How do you grip a surface that mixes acidic and basic side chains with small greasy patches and exposed backbone? That is the problem posed by this site on ArsR, a bacterial regulatory protein. Any polar group a binder covers gives up its water and needs something in return.

The target sequence: MQPIRTDTVEDYRRKAKVMKALGHPSRLMIVDELSRGERCVCDLTALVGHDMSTVSKHLSVLREAGIVVDDKRGLQVFYRLKVPCVLNFFKCVDAVLAAK

The starting binder, an antibody Fv: VH: QVQLVQSGAEVVKPGASVKVSCKASGYTFTNYYMHWVRQAPGQGLEWIGSINPRSGSTNYAQKFQGRATLTVDTSISTAYMELSRLRSDDTAVYYCTRPLRGHLYVLDVWGKGTTVTVSS VL: DIVMTQTPLSLSVTPGQPASISCKSSQSLDGIYGSAELSWYLQKPGQSPQSLIYKASNRASGVPDRFSGSGSGTDFTLKISRVEAEDVGVYYCGQDYKYRPTFGSGTKVEIK

This is the structural model for those sequences.
Amino acid sequence: MQPIRTDTVEDYRRKAKVMKALGHPSRLMIVDELSRGERCVCDLTALVGHDMSTVSKHLSVLREAGIVVDDKRGLQVFYRLKVPCVLNFFKCVDAVLAAK
Amino acid sequence: QVQLVQSGAEVVKPGASVKVSCKASGYTFTNYYMHWVRQAPGQGLEWIGSINPRSGSTNYAQKFQGRATLTVDTSISTAYMELSRLRSDDTAVYYCTRPLRGHLYVLDVWGKGTTVTVSS
Amino acid sequence: DIVMTQTPLSLSVTPGQPASISCKSSQSLDGIYGSAELSWYLQKPGQSPQSLIYKASNRASGVPDRFSGSGSGTDFTLKISRVEAEDVGVYYCGQDYKYRPTFGSGTKVEIK
């Protein structure tokens, strides 16, 4: 068996972090809503139906994975999708669920 | 169980204001938008506006901007809709409605409606 | 505001037969990266409206699979594969594109 290059394993770790960030119902709801445009944290809280601290943690996970970006506007923080193609993930997941 | 209980029927004169209440139970009131929709006799549905109970932020249909006022009292899980300068064509059933979880504007739970009659 | 046009305005159906309702919007309801922001509601006689379909094609919880929604852009269809007596009422399409909801005028479905 050929030895794996060290940068190859790290490449998969980076990819895995992105996939893990999408692996939660609340984070999927947030990403889906942001496909319609940017939203403030208070509206994303109403979307998810949890307290603001929980939603802020979800947004932090998405931001640190590079999926969303924040924009502070006075007392409000707005979020938007950083990379639009992330939405193709939903089509693939739906296909997997239909094939069961 | 999730319930939206609305205040009773109102008969008001043209030019007056009316304030309809909607008391929520069976869920965390501040975790969902509240919407108001009306239906005139024999007519379709007409969206009035929405409020985020957590922030107090409101959104109104253009037709109602400046006449409708949406407020909440989170201590008693109650939303209010006030409509001013009433005209006879404001006679309708007024519904409060809560969205489906995971959506802001897909309406799921509806109150039974409050009949407002504007009569001279 | 986005104008929603429903056809037909009324529909009389023999029990067990299919029904189809059309809804057209004055502009596209497709989101930037997502599904069309189109919902279908049923108001049974003497009742408040209830959700049937959201995002053009997703059935709400508890809605039988004889109900299906389709369409994109400006053209949407609600189909009932076999109409039952409990399906009587007025069907409304509604859009929330850009968070300014408007509704179609309704389609009354009756049993022959």
């Amino acid at each position: 068996m050929q030895p794996i290059r060290t940068d190859t394993v790290e490449d998969y770790r980076r990819k895995a972090k992105v996939m893990k960030a999408l692996g939660h119902p609340s984070r999927l709801m947030i990403v889906d809503e942001l496909s319609r445009g940017e939203r403030c944290v208070c509206d994303l809280t109403a979307l998810v139906g949890h307290d603001m601290s929980t939603v802020s943690k979800h947004l932090s996970v998405l931001r640190e994975a590079g999926i969303v970006v924040d924009d502070k506007r006075g007392l409000q923080v707005f979020y938007r999708l950083k990379v639009p193609c992330v939405l193709n993930f939903f089509k693939c997941v739906d296909a997997v669920l239909a094939a069961k | 169980q999730v319930q939206l209980v609305q205040s009773g029927a109102e008969v008001v004169k043209p030019g007056a204001s009316v304030k309809v209440s909607c008391k929520a139970s069976g869920y965390t009131f501040t975790n969902y938008y509240m919407h108001w929709v009306r239906q005139a006799p024999g007519q379709g549905l007409e969206w009035i506006g929405s409020i985020n109970p957590r922030s107090g932020s409101t959104n109104y249909a253009q037709k109602f901007q400046g006449r409708a006022t949406l407020t909440v009292d989170t201590s008693i899980s109650t939303a209010y809709m006030e409509l001013s300068r009433l005209r006879s064509d404001d006679t309708a059933v007024y519904y409060c409605t809560r969205p489906l979880r995971g959506h802001l504007y897909v309406l799921d739970v509806w109150g039974k409606g409050t009949t407002v009659t504007v009569s001279s | 505001d986005i104008v929603m046009t429903q056809t037909p305005l009324s529909l009389s159906v023999t029990p067990g037969q299919p029904a189809s309702i059309s809804c057209k919007s004055s502009q596209s309801l497709d989101g930037i990266y997502g599904s069309a922001e189109l919902s279908w509601y049923l108001q049974k006689p003497g009742q408040s409206p209830q959700s049937l379909i959201y995002k053009a094609s997703n059935r709400a919880s508890g809605v039988p699979d004889r109900f299906s929604g389709s369409g994109s852009g400006t053209d949407f269809t609600l189909k009932i594969s076999r109409v039952e007596a409990e399906d009587v009422g007025v069907y409304y399409c509604g859009q929330d594109y850009k968070y300014r909801p408007t509704f179609g005028s309704g389609t009354k479905v009756e049993i022959k």

All structures and binding effects here come from computation, not measurement. Binder residues are marked HC (heavy chain) or LC (light chain), and unmarked residues belong to ArsR. Numbering runs sequentially along each chain. Each trial is built on and compared with the current lead, initially the starting design.

Trial 1. Tighter or looser binding after HC Asn31→Glu?

Result: Looser, by prediction. In CDR-H1, HC Asn31 hydrogen-bonds to the Gly49 backbone and rests against Gly49 and His50. The variant cannot be placed reliably on the target, so the cause is unclear.

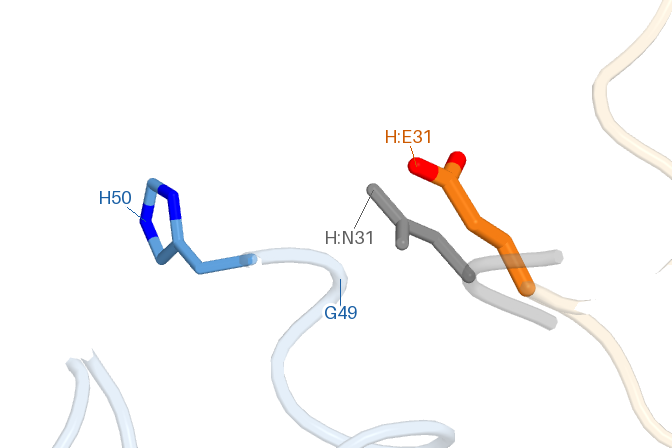
HC Asn31→Glu beside Gly49 and His50, with the old side chain gray, the new one orange and target residues blue. Here and below, any dashes link polar atoms that lie close in one sampled model; the description keeps to bonds found in a majority of the models.

Trial 2. Does HC Tyr33→Trp damage binding?

Result: It does; predicted binding suffers badly. This CDR-H1 tyrosine hydrogen-bonds to Asp43 and lies against Asp43 and Ala46. No dependable structure emerges for tryptophan, but its larger ring may fit poorly.

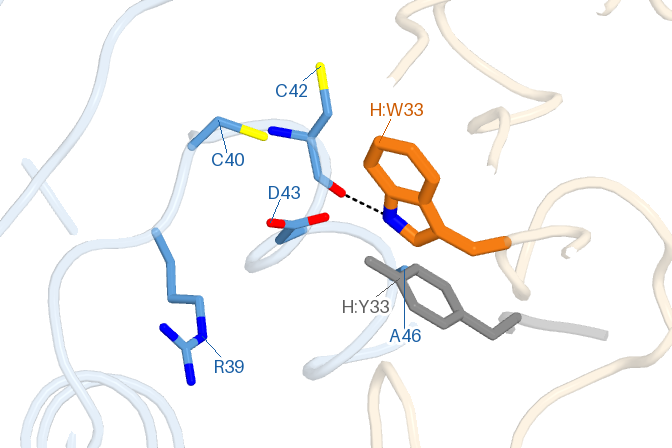
HC Tyr33→Trp near Cys42, Asp43 and Ala46.

Trial 3. Does LC Glu37→Asp weaken or strengthen the grip?

Result: It weakens the modelled grip. LC Glu37, in CDR-L1, lies against Arg36 and forms a salt bridge with it. The new contacts are uncertain, but aspartate keeps the charge and is one carbon shorter, suggesting a problem of reach.

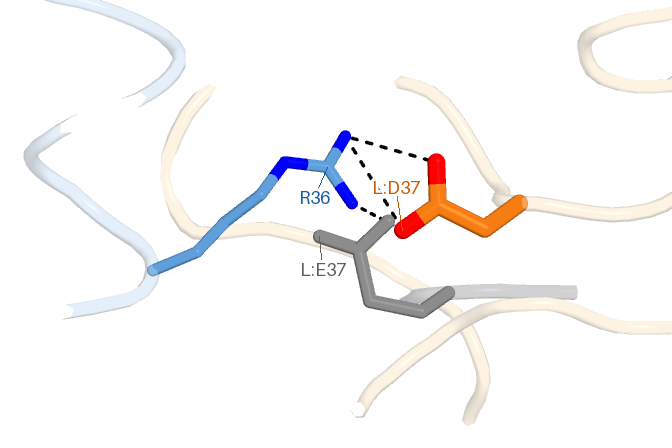
LC Glu37→Asp beside Arg36.

Trial 4. Is HC Leu104→Met an upgrade or a downgrade?

Result: A predicted downgrade. This CDR-H3 leucine nestles against Glu33, Ala46 and Leu47. Flexible methionine may fill that space less neatly than branched leucine, though its placement is too uncertain to tell.

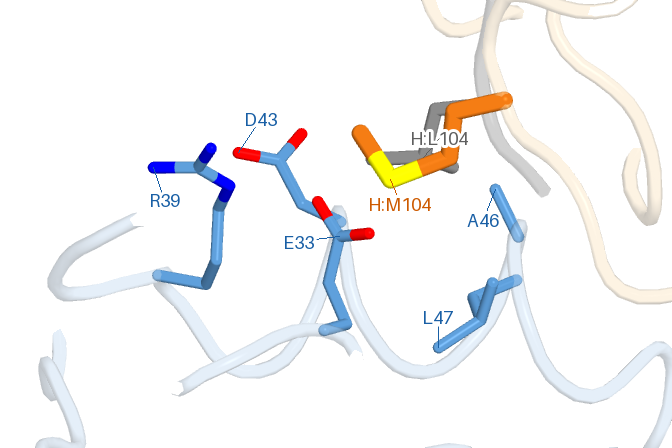
HC Leu104→Met among Glu33, Ala46 and Leu47.

Trial 5. What would you expect from LC Asp96→Leu?

Result: Expect weaker binding. LC Asp96, in CDR-L3, holds Arg36 through a salt bridge and a backbone hydrogen bond. The variant has no trustworthy pose, but leucine cannot pair with a charge, which probably contributes.

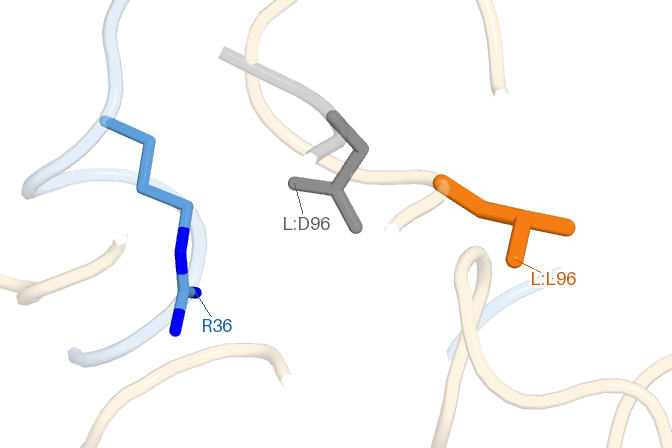
LC Asp96→Leu beside Arg36.

Trial 6. Does HC Asn52→Asp enhance binding?

Result: No, it sharply reduces computed binding. In CDR-H2, HC Asn52 hydrogen-bonds to Asp43 and the Cys42 backbone. The new arrangement is unresolved, but replacing a hydrogen-bond donor with a negative charge next to Asp43 plausibly turns attraction into repulsion.

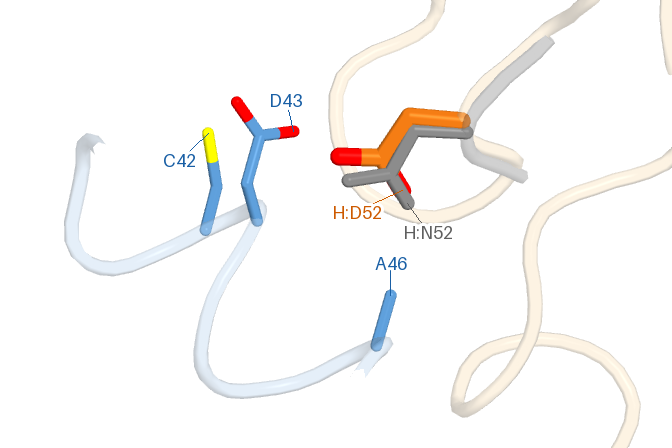
HC Asn52→Asp laid onto the earlier design's pose, near Cys42, Asp43 and Ala46.

Trial 7. Tighter or looser after HC Asn31→Glu together with LC Glu37→Tyr?

Result: Tighter, by prediction, and both substitutions enter the current lead. HC Glu31 still touches Gly49 and His50, with the hydrogen bond moving from the Gly49 backbone to that of His50. LC Tyr37 gives up the salt bridge but stays against Arg36, and aromatic rings often suit arginine's flat, charged end.

Neighbours shift too. HC Arg54 gains a hydrogen bond to the His50 backbone, and HC Arg101 trades its bond to His50 for bonds to the Ala46 and Leu47 backbones. HC Tyr33 and HC Ser55 lose packing against Asp43 and Cys42, respectively. Since HC Asn31→Glu alone fares worse, the tyrosine seems to make the difference, though it may depend on its partner.

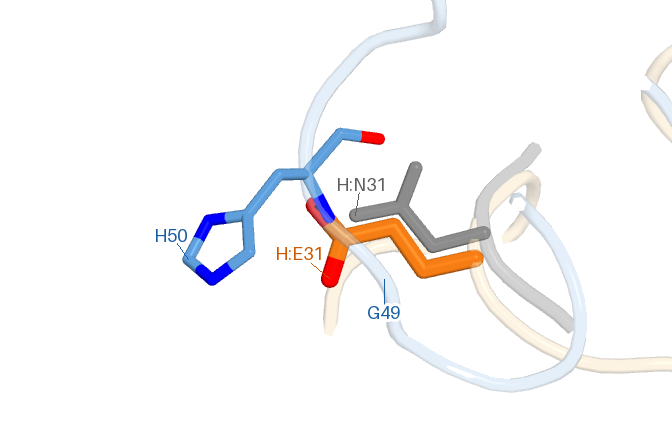
HC Asn31→Glu beside Gly49 and His50.

Trial 8. Does combining HC Ser55→Leu with LC Tyr99→Glu damage binding?

Result: It does; modelled binding suffers severely. HC Ser55 in CDR-H2 only grazes Cys42, while LC Tyr99 in CDR-L3 lies against Arg36 and Arg39. Losing that ring may cost more than an acid recovers, but with no reliable structure and two simultaneous substitutions, either could be responsible.

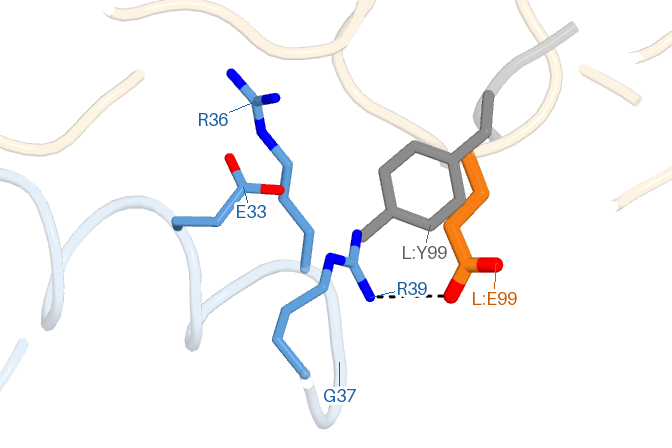
LC Tyr99→Glu near Glu33, Arg36 and Arg39.

Trial 9. Would LC Gly31→His weaken or strengthen the hold on ArsR?

Result: It strengthens the predicted hold, and this variant becomes the current lead. The CDR-L1 glycine makes no steady contact, whereas histidine leans on Ser35 and hydrogen-bonds to both its side chain and backbone. That new foothold probably explains the gain. Meanwhile, HC Arg54 picks up contact with Cys42 and loses its bond to the His50 backbone.

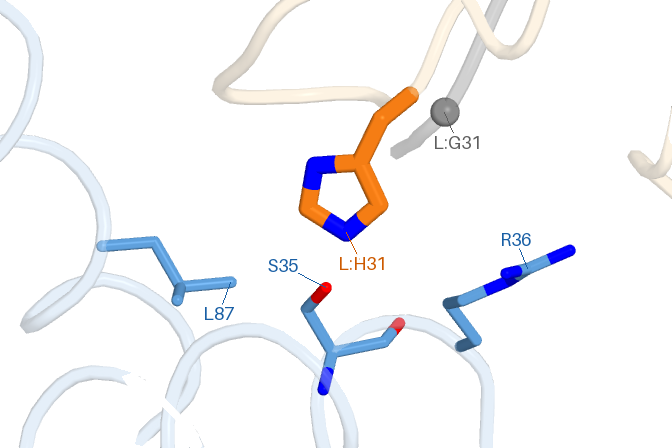
LC Gly31→His near Ser35, Arg36 and Leu87.

Trial 10. Is HC Glu31→Met plus LC Tyr37→Gln an upgrade or a downgrade?

Result: A large computed downgrade. Methionine touches Gly49, His50 and now Asp51, but loses the hydrogen bond to the His50 backbone. Glutamine stays against Arg36 and adds a hydrogen bond to it, and LC His31 also reaches Arg36. The lost backbone bond or the missing ring may outweigh these additions; the trial cannot separate them.

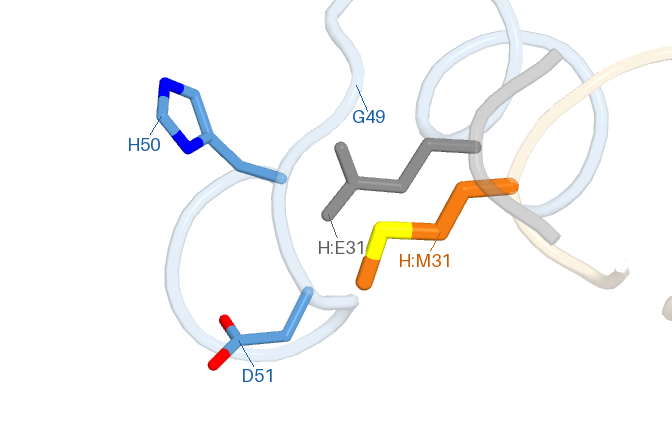
HC Glu31→Met beside Gly49, His50 and Asp51.

Trial 11. What would you expect if LC Tyr97→His were applied?

Result: Expect stronger binding; the substitution joins the current lead. The CDR-L3 tyrosine only brushes Arg36, while LC His97 hydrogen-bonds to it through its own backbone. The smaller side chain may help indirectly, by letting the loop settle.

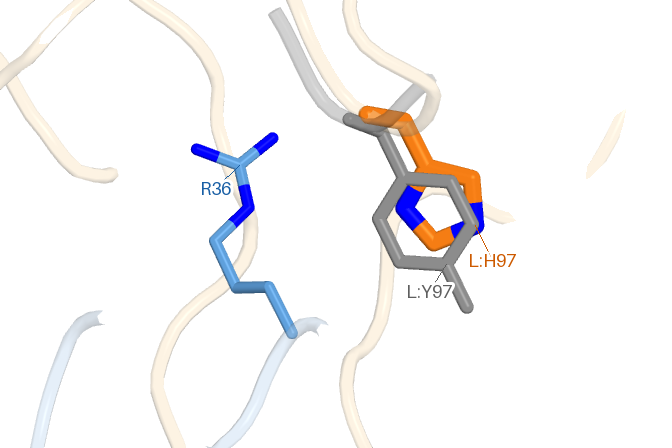
LC Tyr97→His beside Arg36.

Trial 12. Does HC Tyr33→Trp enhance binding in the current lead?

Result: No, predicted binding again falls steeply. Tryptophan keeps the hydrogen bond and packing with Asp43 but loses Ala46. LC Tyr37 gains a bond to Ser35, yet HC Glu31 stops packing against His50, LC His97 loses its bond to Arg36, and LC Tyr99 loses one to Glu33. The bulkier ring seems to disturb the fit across both chains.

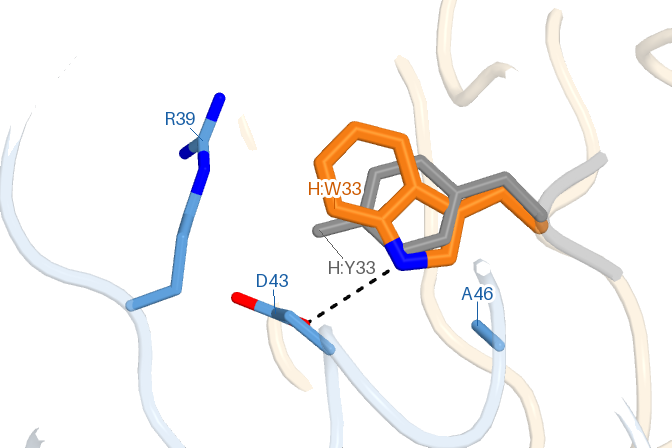
HC Tyr33→Trp near Arg39, Asp43 and Ala46.

Trial 13. Tighter or looser after HC Arg101→Tyr?

Result: Much looser, as modelled. This CDR-H3 arginine hydrogen-bonds to the Ala46 and Leu47 backbones and touches Val48, at the end of a helix. The variant's position is uncertain, but tyrosine probably cannot replace arginine's flexible reach and multiple donors for backbone carbonyls.

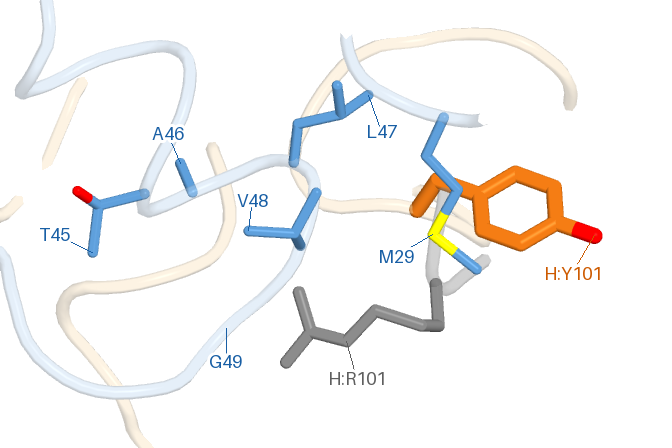
HC Arg101→Tyr laid onto the earlier design's pose, near Ala46, Leu47 and Val48.

Trial 14. Does LC Ile32→Val damage binding?

Result: It doesn't; predicted binding is about the same. Neither side chain makes lasting contact with ArsR from this CDR-L1 position. The current lead keeps isoleucine.

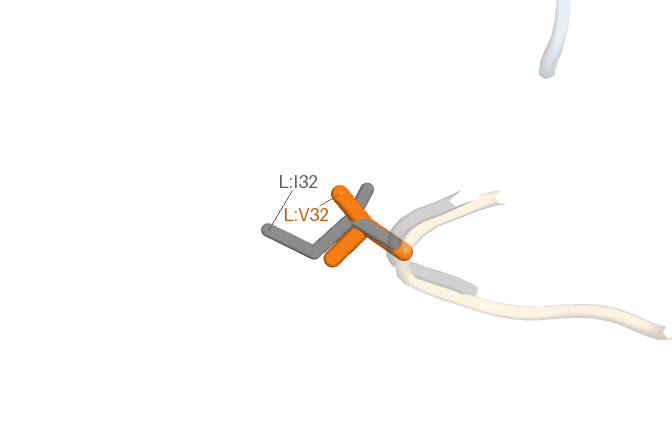
LC Ile32→Val, with no target residue close enough to draw.

Trial 15. Do LC His31→Trp and LC Tyr33→Phe together weaken or strengthen the grip?

Result: They weaken the computed grip. Tryptophan preserves histidine's contacts with Ser35 and adds one with Arg36. Nearby in CDR-L1, phenylalanine keeps tyrosine's contacts with Pro84 and Leu87 but loses Asn88. The missing hydroxyl, the added bulk or both could be at fault.

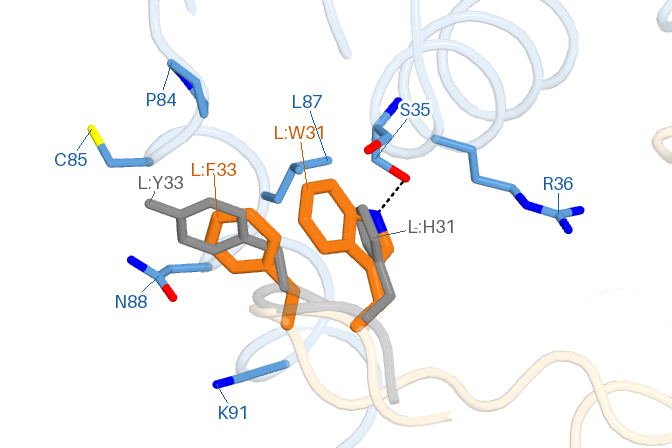
LC His31→Trp and LC Tyr33→Phe near Ser35, Arg36, Pro84, Leu87 and Asn88.

Trial 16. Is HC Tyr33→His an upgrade or a downgrade?

Result: A predicted downgrade. Like tyrosine, histidine hydrogen-bonds to Asp43 and touches Asp43 and Ala46, so the contacts do not explain the loss.

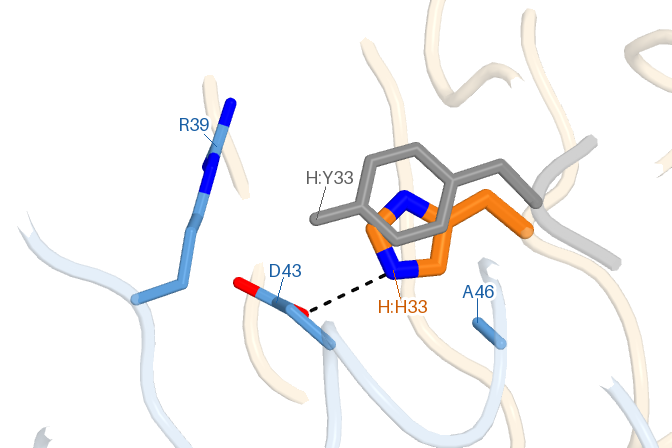
HC Tyr33→His near Arg39, Asp43 and Ala46.

The best design overall comes from trial 11 and carries HC Asn31→Glu, LC Gly31→His, LC Glu37→Tyr and LC Tyr97→His. It is predicted to bind far better than the start, with moderate confidence in the modelled interface.

Its sequence: VH: QVQLVQSGAEVVKPGASVKVSCKASGYTFTEYYMHWVRQAPGQGLEWIGSINPRSGSTNYAQKFQGRATLTVDTSISTAYMELSRLRSDDTAVYYCTRPLRGHLYVLDVWGKGTTVTVSS VL: DIVMTQTPLSLSVTPGQPASISCKSSQSLDHIYGSAYLSWYLQKPGQSPQSLIYKASNRASGVPDRFSGSGSGTDFTLKISRVEAEDVGVYYCGQDHKYRPTFGSGTKVEIK

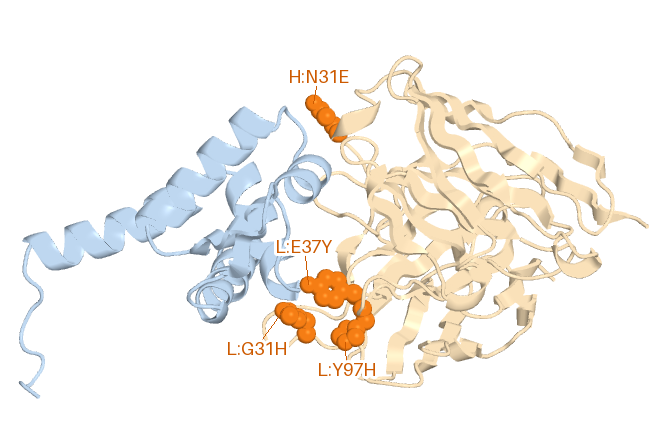
The final complex, with ArsR pale blue, the binder pale orange and side chains that differ from the start as orange spheres.

So what does ArsR want? On the light chain, the predictions favor surrounding Arg36 with varied partners: an acid at LC Asp96, rings at LC Tyr37 and LC Tyr99, and a backbone hydrogen bond from LC His97. LC His31 adds a polar ring for Ser35, while LC Tyr33 covers Pro84, Leu87 and Asn88. The case for these three tyrosines rests on paired substitutions.

On the heavy chain, they favor neutral hydrogen-bond donors for Asp43 at HC Tyr33 and HC Asn52, a branched hydrophobe at HC Leu104, and a long donor at HC Arg101, which joins HC Gly102 in binding the helix-end backbone. HC Glu31 is favored only alongside LC Tyr37. The predictions argue against putting an acid at HC position 52, swapping the HC Tyr33 ring, removing the LC Asp96 charge or shortening LC position 37 to aspartate. They also caution that added contacts need not mean a better fit.